# Editing an antibody against a bacterial TIR domain protein

The target was a Toll/interleukin-1 receptor domain-containing protein from a Verrucomicrobiota bacterium.

Target sequence: MKVYISHAWQDAALCSVLAKGLQGEGLQVWLPQYEIYPGDNWAEKVAQALNESAAMVLLLTPAALNSPNVQWELGFALGNIAYEHRVISVLVGSEEKVPLAGLPGVLRRLPFIRIAGAAEIEQAVQHICHSLAAAA

Starting antibody Fv, with each chain numbered sequentially: VH: QVQLQQSGAELVRPGASVTLSCKASGYTFTTSDMHWVKQTPVHGLEWIGTIYPKKDVTAYNQKFKGKAILTAGKSSSTAYMELRSLTSEDSAVYYCTGTHDNLEYWGQGTLVTVSA VL: DVVMTQTPLSLPVSLGDQASISCRSSQSLVLKDGINALHWYLQKPGQSPNLLIYKASERASGVPDRFSGSGSGTDFTLKISRVEAEDLGVYFCSQAMGADLTFGGGTKLEIK

Folding the sequences together gives this model.
Amino acid sequence: MKVYISHAWQDAALCSVLAKGLQGEGLQVWLPQYEIYPGDNWAEKVAQALNESAAMVLLLTPAALNSPNVQWELGFALGNIAYEHRVISVLVGSEEKVPLAGLPGVLRRLPFIRIAGAAEIEQAVQHICHSLAAAA
Amino acid sequence: QVQLQQSGAELVRPGASVTLSCKASGYTFTTSDMHWVKQTPVHGLEWIGTIYPKKDVTAYNQKFKGKAILTAGKSSSTAYMELRSLTSEDSAVYYCTGTHDNLEYWGQGTLVTVSA
Amino acid sequence: DVVMTQTPLSLPVSLGDQASISCRSSQSLVLKDGINALHWYLQKPGQSPNLLIYKASERASGVPDRFSGSGSGTDFTLKISRVEAEDLGVYFCSQAMGADLTFGGGTKLEIK
């Protein structure tokens, strides 16, 4: 089972910790920095990876709220009605820094997890795994 | 041969809107990203936004959200950028740029001058 | 946001001099197989930017071998071994890791 992690480039280290945790649970993880060459058609590669993934894990930090890559990936997912229920939100930081109101309405009405940072990554891993099992 | 042909220079009044175009040829327009870039002496080259024409998916620099609107005519292989509520700060050269065969290609630029 | 910082902002030279321009990114530009998403452009007056170096070190078609790019991760360098009059203009580094493009502030290569 494959998951795509949507994340800001500033969060590559945090994303790697999450990816390692998910891989420890037997999931395949798709990350742009490991799958895309410079000069590739970025949008087409990402679109194919999202279509092939069971879910998009949305790693929302303060940086991710304004990330062009995260904007694009979320626009792709929400533009496909069959995919929008395949978005799993992981909010990283306080409500003041990462407000729930910053999410599209459909995602606000779905279960999510909030963590303080990398020290709580196992909670995010368990939430993601439970969400994937529930959607099956 | 890849070519990006931009529309001609614009002289516009403050408060108006203008739409710039970028016609692509020599590659598959719908499956390649098209970027728009602003150039001024003060700020240099600034990315405005990107459109993926096949899915009509966009991403914008936060500075330009609400200022710029990107669209595409897939059958005409033409990308469009609308600039709204023009001020003197919108006076710039605007470029479209896209990728083909791992190389980036640039349009010739469109000068927009906003003057009372 | 990836921030790209170029130094120097202005580089006065005599023709025949060596020139060196630095570009630093706020985060690693390394993608698949260790390849860097860092490009160099030259913009001559009245022209659009022209690609010189892509993937940090690969010369674009028709670019003379006096131009060389090096570096990896966050620190990159463009070198011109012997500056010619046609090399004068503004040099930009850029990143292209995803949906956005981010540019350095530019380096004006000009005659002393």
């Amino acid at each position: 089972m494959k998951v795509y992690i949507s994340h800001a480039w500033q969060d590559a280290a945090l994303c790697s910790v999450l990816a390692k945790g998910l891989q420890g649970e037997g999931l395949q993880v798709w990350l742009p920095q490991y799958e895309i060459y410079p000069g590739d058609n970025w949008a087409e590669k990402v679109a194919q990876a999202l279509n092939e993934s069971a879910a998009m894990v949305l790693l929302l930090t303060p940086a991710a709220l304004n990330s062009p890559n995260v904007q694009w990936e979320l626009g792709f997912a929400l533009g496909n009605i069959a995919y929008e229920h395949r978005v799993i939100s992981v909010l990283v930081g306080s409500e003041e820094k990462v407000p729930l109101a910053g999410l599209p309405g459909v995602l606000r009405r779905l279960p999510f997890i909030r963590i303080a940072g990398a020290a709580e990554i196992e909670q995010a891993v368990q939430h993601i795994c439970h969400s994937l099992a529930a959607a099956a | 041969q890849v070519q990006l042909q931009q529309s001609g220079a614009e002289l516009v009044r403050p408060g108006a809107s203008v739409t710039l175009s970028c016609k692509a040829s020599g590659y598959t327009f719908t499956t390649s990203d098209m970027h728009w870039v602003k150039q001024t002496p003060v700020h240099g080259l600034e990315w405005i936004g990107t459109i993926y024409p096949k899915k009509d998916v966009t991403a914008y620099n936060q500075k330009f959200k609400g200022k710029a609107i990107l669209t595409a005519g897939k059958s005409s292989s033409t990308a469009y950028m609308e600039l709204r509520s023009l001020t003197s700060e919108d006076s710039a050269v605007y470029y479209c740029t896209g990728t083909h065969d791992n190389l980036e290609y640039w349009g010739q630029g469109t000068l927009v001058t906003v003057s009372a | 946001d990836v921030v790209m910082t170029q130094t120097p902002l202005s580089l006065p030279v005599s023709l025949g001099d060596q020139a060196s321009i630095s570009c630093r990114s706020s985060q690693s530009l390394v993608l698949k197989d260790g390849i860097n998403a860092l490009h160099w452009y030259l913009q001559k007056p009245g022209q659009s930017p022209n690609l010189l170096i892509y993937k940090a070190s690969e010369r674009a078609s028709g670019v003379p071998d006096r131009f060389s790019g090096s570096g990896s991760g966050t620190d990159f360098t463009l070198k011109i071994s012997r500056v010619e009059a046609e090399d004068l203009g503004v040099y930009f580094c850029s990143q292209a890791m995803g949906a956005d493009l981010t540019f350095g502030g530019g380096t004006k290569l000009e005659i002393k």

All structures were computed, and every statement about binding is a prediction from scoring a modeled interface, not a measurement.

## Design 1: light-chain K32Q

K32Q, in CDR-L1, was predicted to bind far worse than the starting design, which remained the reference. Light-chain Lys32 had made backbone-to-backbone hydrogen bonds with target Gln33 and Ile36 and lain against the stretch from Tyr34 to Tyr37. Glutamine could offer the same backbone, yet the complex could not be modeled reliably. Lysine's length, or its positive charge near target Glu35, may have mattered.

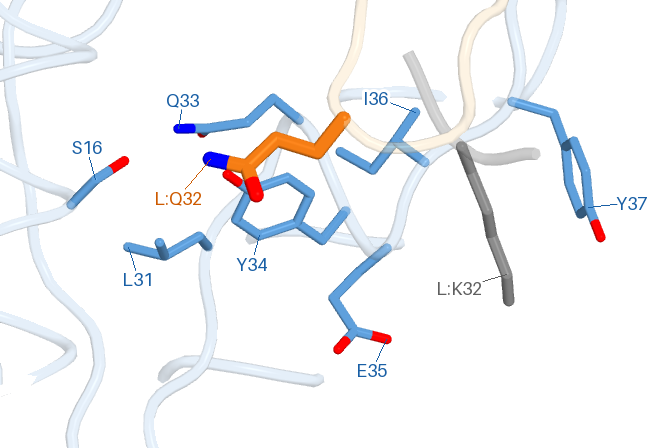
Light-chain K32Q overlaid on the reference pose near target Gln33 to Tyr37, with the old side chain gray, the new one orange and target residues blue. Each close-up shows one of several predicted models, with close polar atoms joined by dashes; only those that persist from model to model count as bonds in the text.

## Design 2: light-chain D100L

Predicted affinity decreased sharply with D100L in CDR-L3. Light-chain Asp100 had rested against target Pro68, and with leucine no dependable binding mode emerged. A hydrophobic side chain might seem a natural partner for proline, so this contact did not explain the loss.

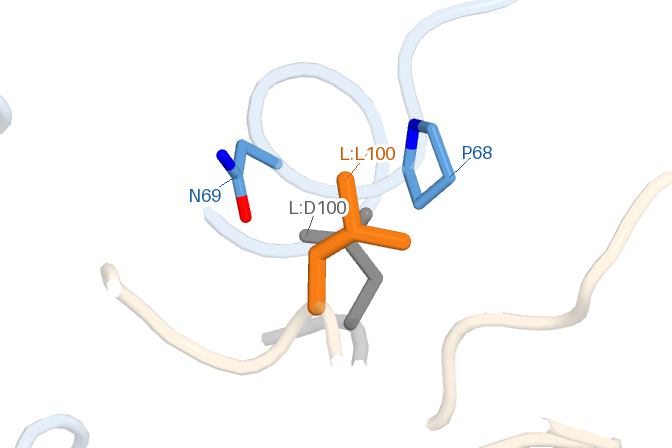
Light-chain D100L beside target Pro68 and Asn69.

## Design 3: heavy-chain T31S

The CDR-H1 edit T31S scored about level with the reference and was not kept. Heavy-chain Ser31 preserved threonine's backbone hydrogen bond to target Asn41 but no longer touched Glu44, while neighboring Ser32 gained a hydrogen bond to Asn41. Threonine's methyl group appeared dispensable.

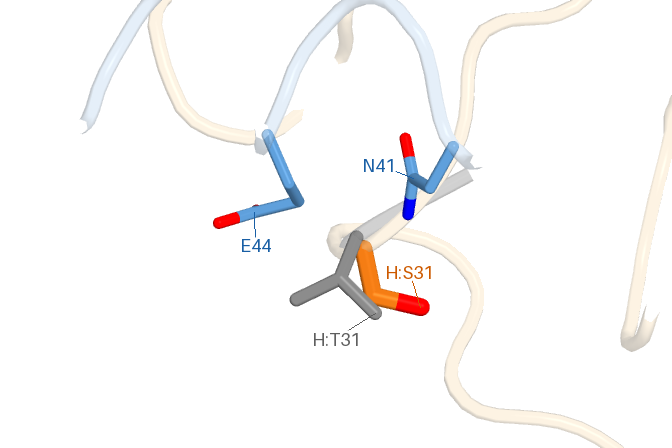
Heavy-chain T31S with target Asn41 and Glu44.

## Design 4: light-chain D33T

With D33T in CDR-L1, the design was greatly inferior by the score. Light-chain Asp33 had both contacted and hydrogen-bonded to target Tyr37, whereas the threonine variant could not be placed with confidence. A carboxylate is a good acceptor for a tyrosine hydroxyl, and neutral, branched threonine was probably a poor substitute.

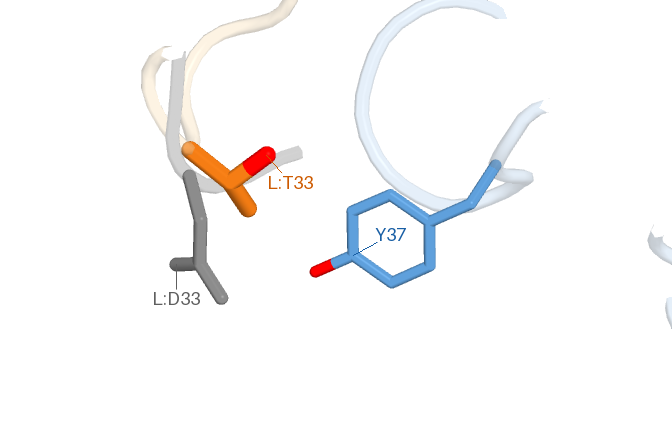
Light-chain D33T next to target Tyr37.

## Design 5: heavy-chain Y52K

Y52K, in CDR-H2, caused a large decrease in predicted affinity. The ring of heavy-chain Tyr52 had sat against target Ala43 and Trp72, and lysine left the docking uncertain. A flexible, charged chain presumably could not replace a flat aromatic face on this nonpolar patch.

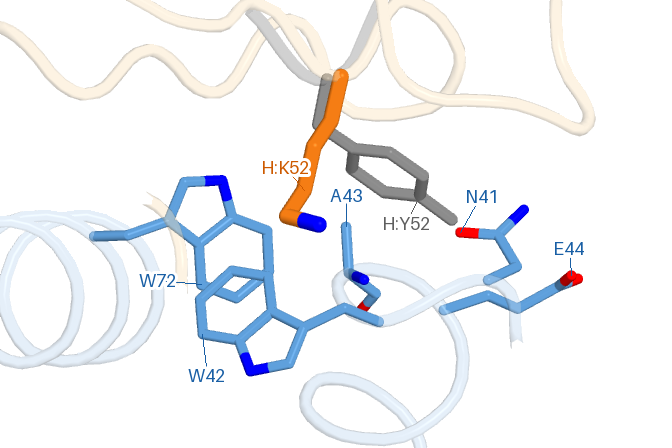
Heavy-chain Y52K overlaid on the reference pose, with target Asn41, Ala43, Glu44 and Trp72.

## Design 6: heavy-chain K55Y

The CDR-H2 edit K55Y was predicted to bind better and became the reference. Heavy-chain Lys55 had touched only target Phe76. Tyrosine kept that contact, spread onto Glu44, Ala47, Trp72 and Asn80, and hydrogen-bonded to Glu44 and, through its backbone, to Asn80. Nearby, heavy-chain Tyr52 gained a hydrogen bond to target Asn41. The likely advantage was a ring that covered the nonpolar helical surface while carrying a hydroxyl suited to its polar edge.

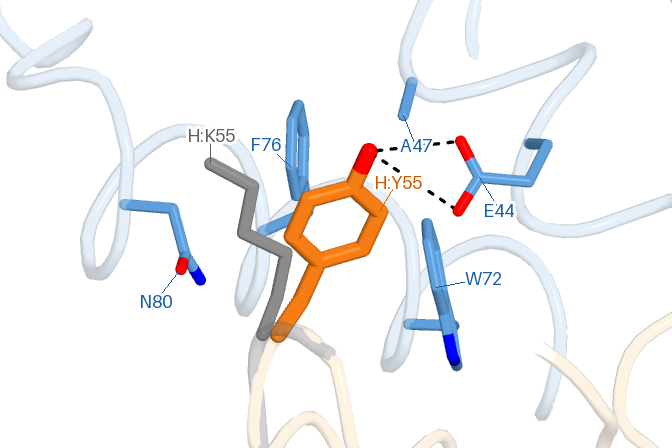
Heavy-chain K55Y among target Glu44, Ala47, Trp72, Phe76 and Asn80.

## Design 7: light-chain L31F

The design carrying L31F in CDR-L1 was predicted to bind much worse than the new reference. Light-chain Leu31 had nestled among target Trp9, Gln33 and Pro38, but phenylalanine yielded no trustworthy complex. Both side chains are hydrophobic, which suggested that the rigid ring was the wrong size or shape for this space.

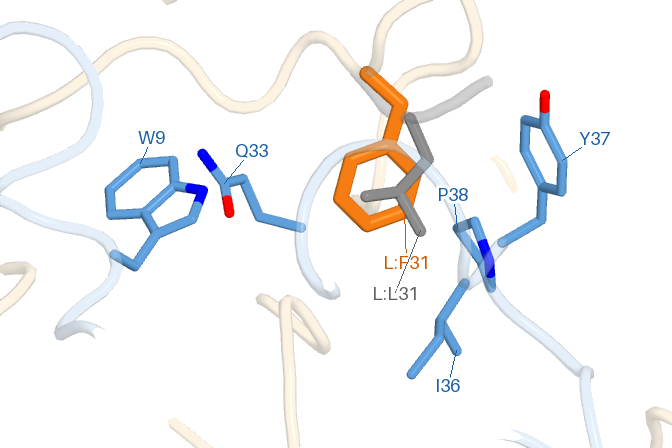
Light-chain L31F with target Trp9, Gln33, Ile36, Tyr37 and Pro38.

## Design 8: heavy-chain Y52L

Y52L was far inferior by the score. In this reference, heavy-chain Tyr52 hydrogen-bonded to target Asn41 and Glu44 and lay against Ala43, Glu44 and Trp72. Leucine, which has neither ring nor hydroxyl, gave no credible docked structure. Together with the lysine result, this implied that an aliphatic chain, charged or not, was insufficient here.

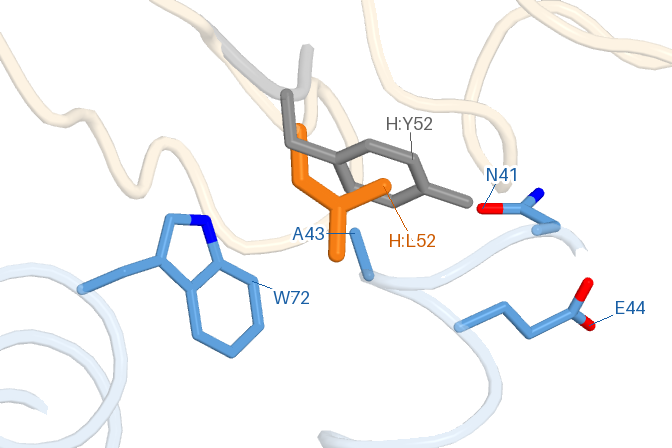
Heavy-chain Y52L with target Asn41, Ala43, Glu44 and Trp72.

## Design 9: heavy-chain E104I

Predicted affinity increased with E104I in CDR-H3, and the edit joined K55Y in the reference. Neither glutamate nor isoleucine made a persistent target contact, so the changes lay elsewhere. Heavy-chain Ser32 gained a hydrogen bond to target Asn41, and heavy-chain Asp33 met Ala43 and hydrogen-bonded to Trp72. Meanwhile heavy-chain Tyr52 lost its bond to Asn41 and its hold on Glu44. The edit may have shifted the loops or eased repulsion from an acidic target surface, but the contacts did not establish a cause.

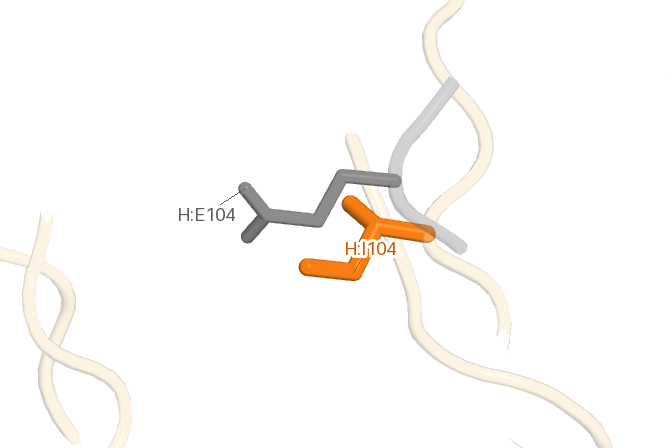
Heavy-chain E104I, with no target residue close enough to be drawn.

## Design 10: light-chain G98K

G98K, in CDR-L3, was predicted to weaken binding severely. Light-chain Gly98 had only grazed target Trp42 and Asn69, and the lysine variant found no convincing position on the target. There may have been no room for a long side chain, or the loop may have needed glycine's backbone freedom.

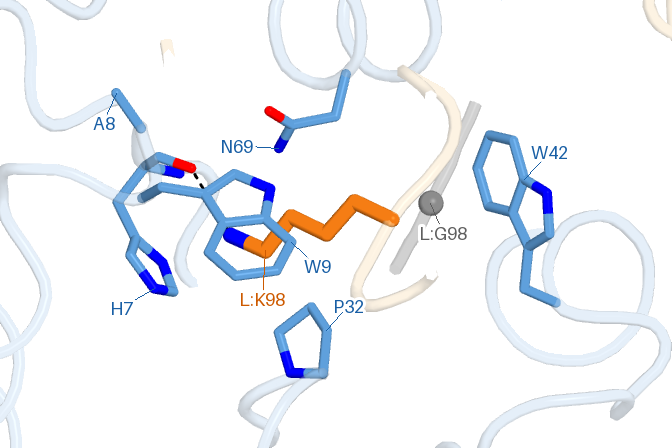
Light-chain G98K near target Trp9, Trp42 and Asn69.

## Design 11: heavy-chain N102S

Predicted affinity was essentially unchanged by N102S in CDR-H3, so the reference stood. Like asparagine, heavy-chain Ser102 lay against target Gly39 and shared a backbone-to-backbone hydrogen bond with it. Elsewhere, heavy-chain Thr31 picked up contact with target Glu44, and heavy-chain Gln62 lost its hydrogen bond to Asn66. The main chain seemed to do most of the work at position 102.

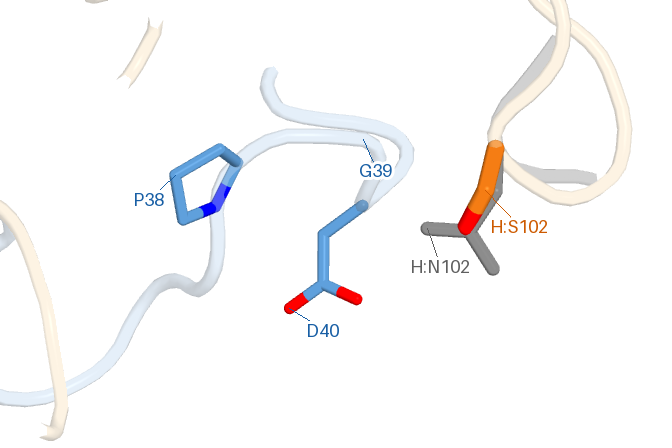
Heavy-chain N102S beside target Pro38, Gly39 and Asp40.

## Design 12: heavy-chain Y52W

The Y52W design was predicted to bind worse than the reference. Heavy-chain Trp52 retained tyrosine's contacts with target Ala43 and Trp72 but lost Ala47. Heavy-chain Lys54 gained a salt bridge to target Glu44, and heavy-chain Tyr55 reached Ala43 and Ala47. However, CDR-H1 gave up the links from Ser32 to target Asn41 and from Asp33 to Ala43 and Trp72. An aromatic ring apparently preserved the docking, but this larger one may have crowded the adjacent loop.

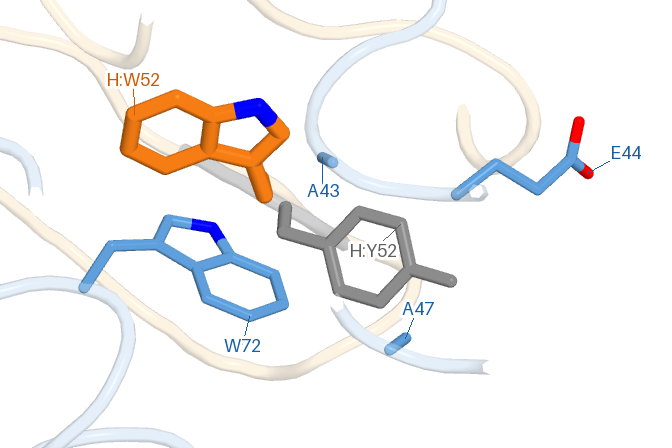
Heavy-chain Y52W with target Ala43, Glu44, Ala47 and Trp72.

## Design 13: heavy-chain V57N

V57N, in CDR-H2, was predicted to bind about as well as the reference and was not carried forward. Heavy-chain Val57 had touched target Trp72, Gly75 and Phe76. Asparagine dropped Gly75 but added a hydrogen bond to the Trp72 backbone. Light-chain Met97 gained contact with target Trp9, while heavy-chain Asp33 let go of Ala43 and Trp72, and Tyr52 of Ala47. The gains and losses seemed to cancel.

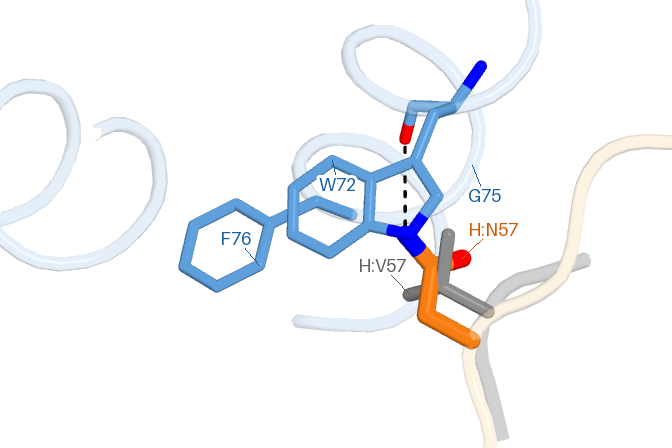
Heavy-chain V57N against target Trp72, Gly75 and Phe76.

## Design 14: light-chain L31M

L31M made no real difference to the score, leaving the reference in place. Light-chain Met31 kept leucine's contact with target Pro38 and exchanged Gln33 for Ile36. Light-chain Met97 came against target Trp9, while hydrogen bonds from light-chain Gln27 to Trp9 and heavy-chain Gln62 to Asn66 disappeared. Flexible methionine could probably adapt to a space that phenylalanine could not.

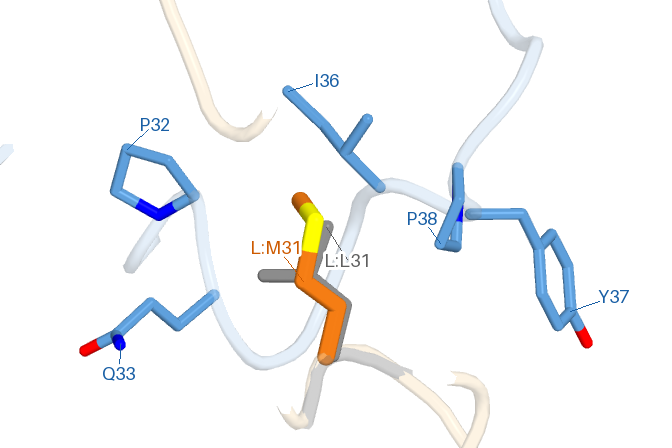
Light-chain L31M with target Gln33, Ile36, Tyr37 and Pro38.

## Design 15: light-chain K32Y

With K32Y, predicted affinity decreased steeply. Light-chain Lys32 still paired its backbone with target Gln33 and Ile36 and lay along Tyr34, Glu35 and Tyr37. Tyrosine, like glutamine, produced no reliable complex. Both replacements removed a long, positively charged side chain, consistent with a need for lysine beside Glu35, although no salt bridge was seen there.

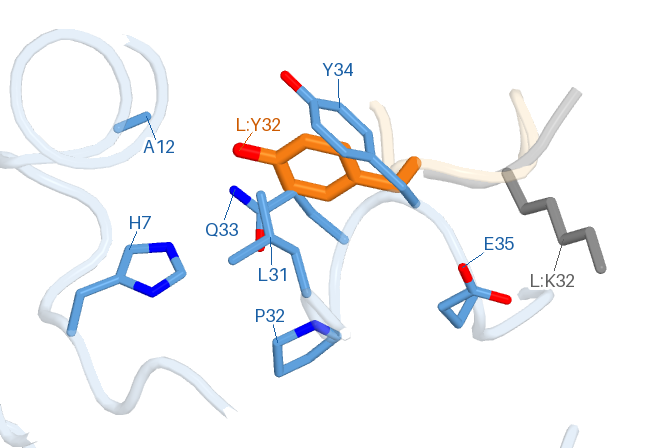
Light-chain K32Y overlaid on the reference pose, near target Gln33, Tyr34 and Glu35.

## Design 16: heavy-chain Y52K

Y52K, now combined with K55Y and E104I, was again far inferior by the score. Heavy-chain Tyr52 had covered target Ala43, Ala47 and Trp72, and lysine once more left the binding mode unresolved. The second tyrosine at position 55 evidently could not compensate for losing this ring.

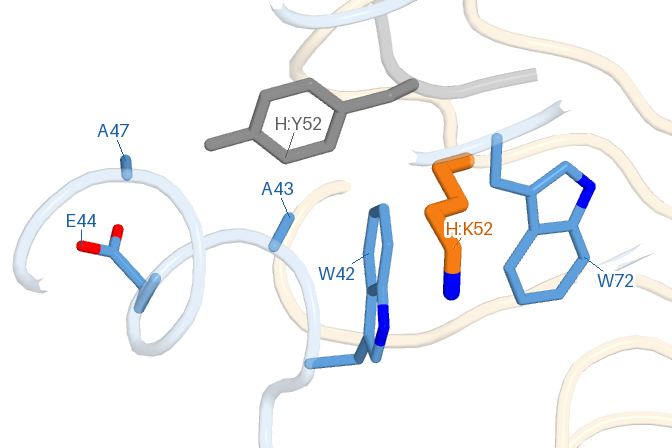
Heavy-chain Y52K with target Trp42, Ala43, Glu44, Ala47 and Trp72.

## Design 17: heavy-chain T50I

T50I, in CDR-H2, was superior by the score and became the reference. Heavy-chain Thr50 had made no lasting target contact, and isoleucine only brushed target Ala43 and Trp72. The larger change was in CDR-H1, where Asp33 settled against target Asn41, bonded to it through its own backbone, and hydrogen-bonded to the backbone of Trp42. In exchange, heavy-chain Thr31 and Ser32 lost their bonds to Asn41, and Asp33 its bond to Trp72. The bulkier, nonpolar side chain may have helped by reseating that loop.

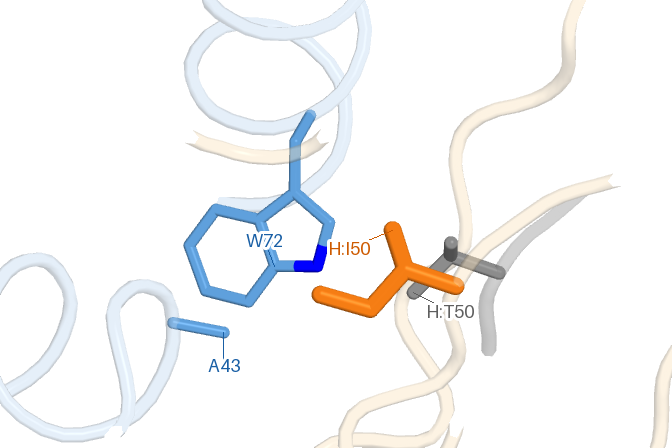
Heavy-chain T50I near target Ala43 and Trp72.

## The final design

Design 17 was the best overall. It carried heavy-chain T50I, K55Y and E104I on an unchanged light chain, had a confidently modeled interface, and was predicted to bind far better than the start.

Final sequence: VH: QVQLQQSGAELVRPGASVTLSCKASGYTFTTSDMHWVKQTPVHGLEWIGIIYPKYDVTAYNQKFKGKAILTAGKSSSTAYMELRSLTSEDSAVYYCTGTHDNLIYWGQGTLVTVSA VL: DVVMTQTPLSLPVSLGDQASISCRSSQSLVLKDGINALHWYLQKPGQSPNLLIYKASERASGVPDRFSGSGSGTDFTLKISRVEAEDLGVYFCSQAMGADLTFGGGTKLEIK

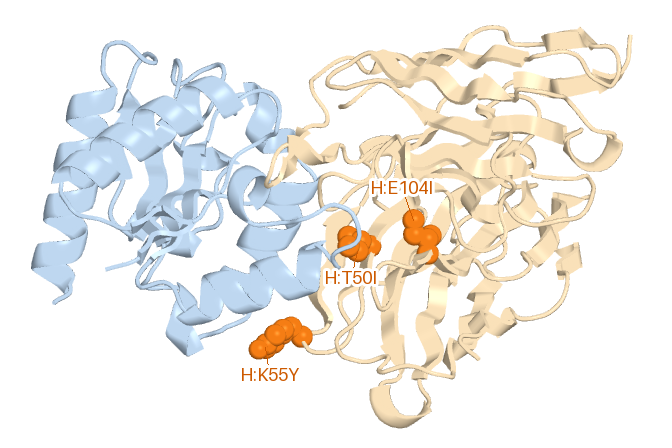
The final complex, with the target pale blue, the antibody pale orange and the side chains that differ from the start as orange spheres.

## What the predictions favored for this target

On the target's helical patch of Ala43, Ala47, Trp72 and Phe76, the predictions favored tyrosine at heavy-chain positions 52 and 55, with Tyr55 finally hydrogen-bonding to target Asn51. At 52, lysine and leucine were very costly and tryptophan less so. Isoleucine was preferred at heavy-chain 50 and 104, probably for indirect reasons. Heavy-chain Asp33, never itself edited, ended up bonded along target Asn41 to Glu44. Heavy-chain 31, 57 and 102 tolerated the small polar replacements tried, without benefit.

Along target Gln33 to Pro38, the predictions favored keeping CDR-L1 intact: leucine or methionine at light-chain 31, lysine at 32, and aspartate at 33 facing Tyr37. Near target Trp42, Pro68 and Asn69, they favored light-chain Gly98 and Asp100. The light-chain edits to avoid were aromatic rings at 31 or 32, glutamine at 32, threonine at 33, lysine at 98 and leucine at 100.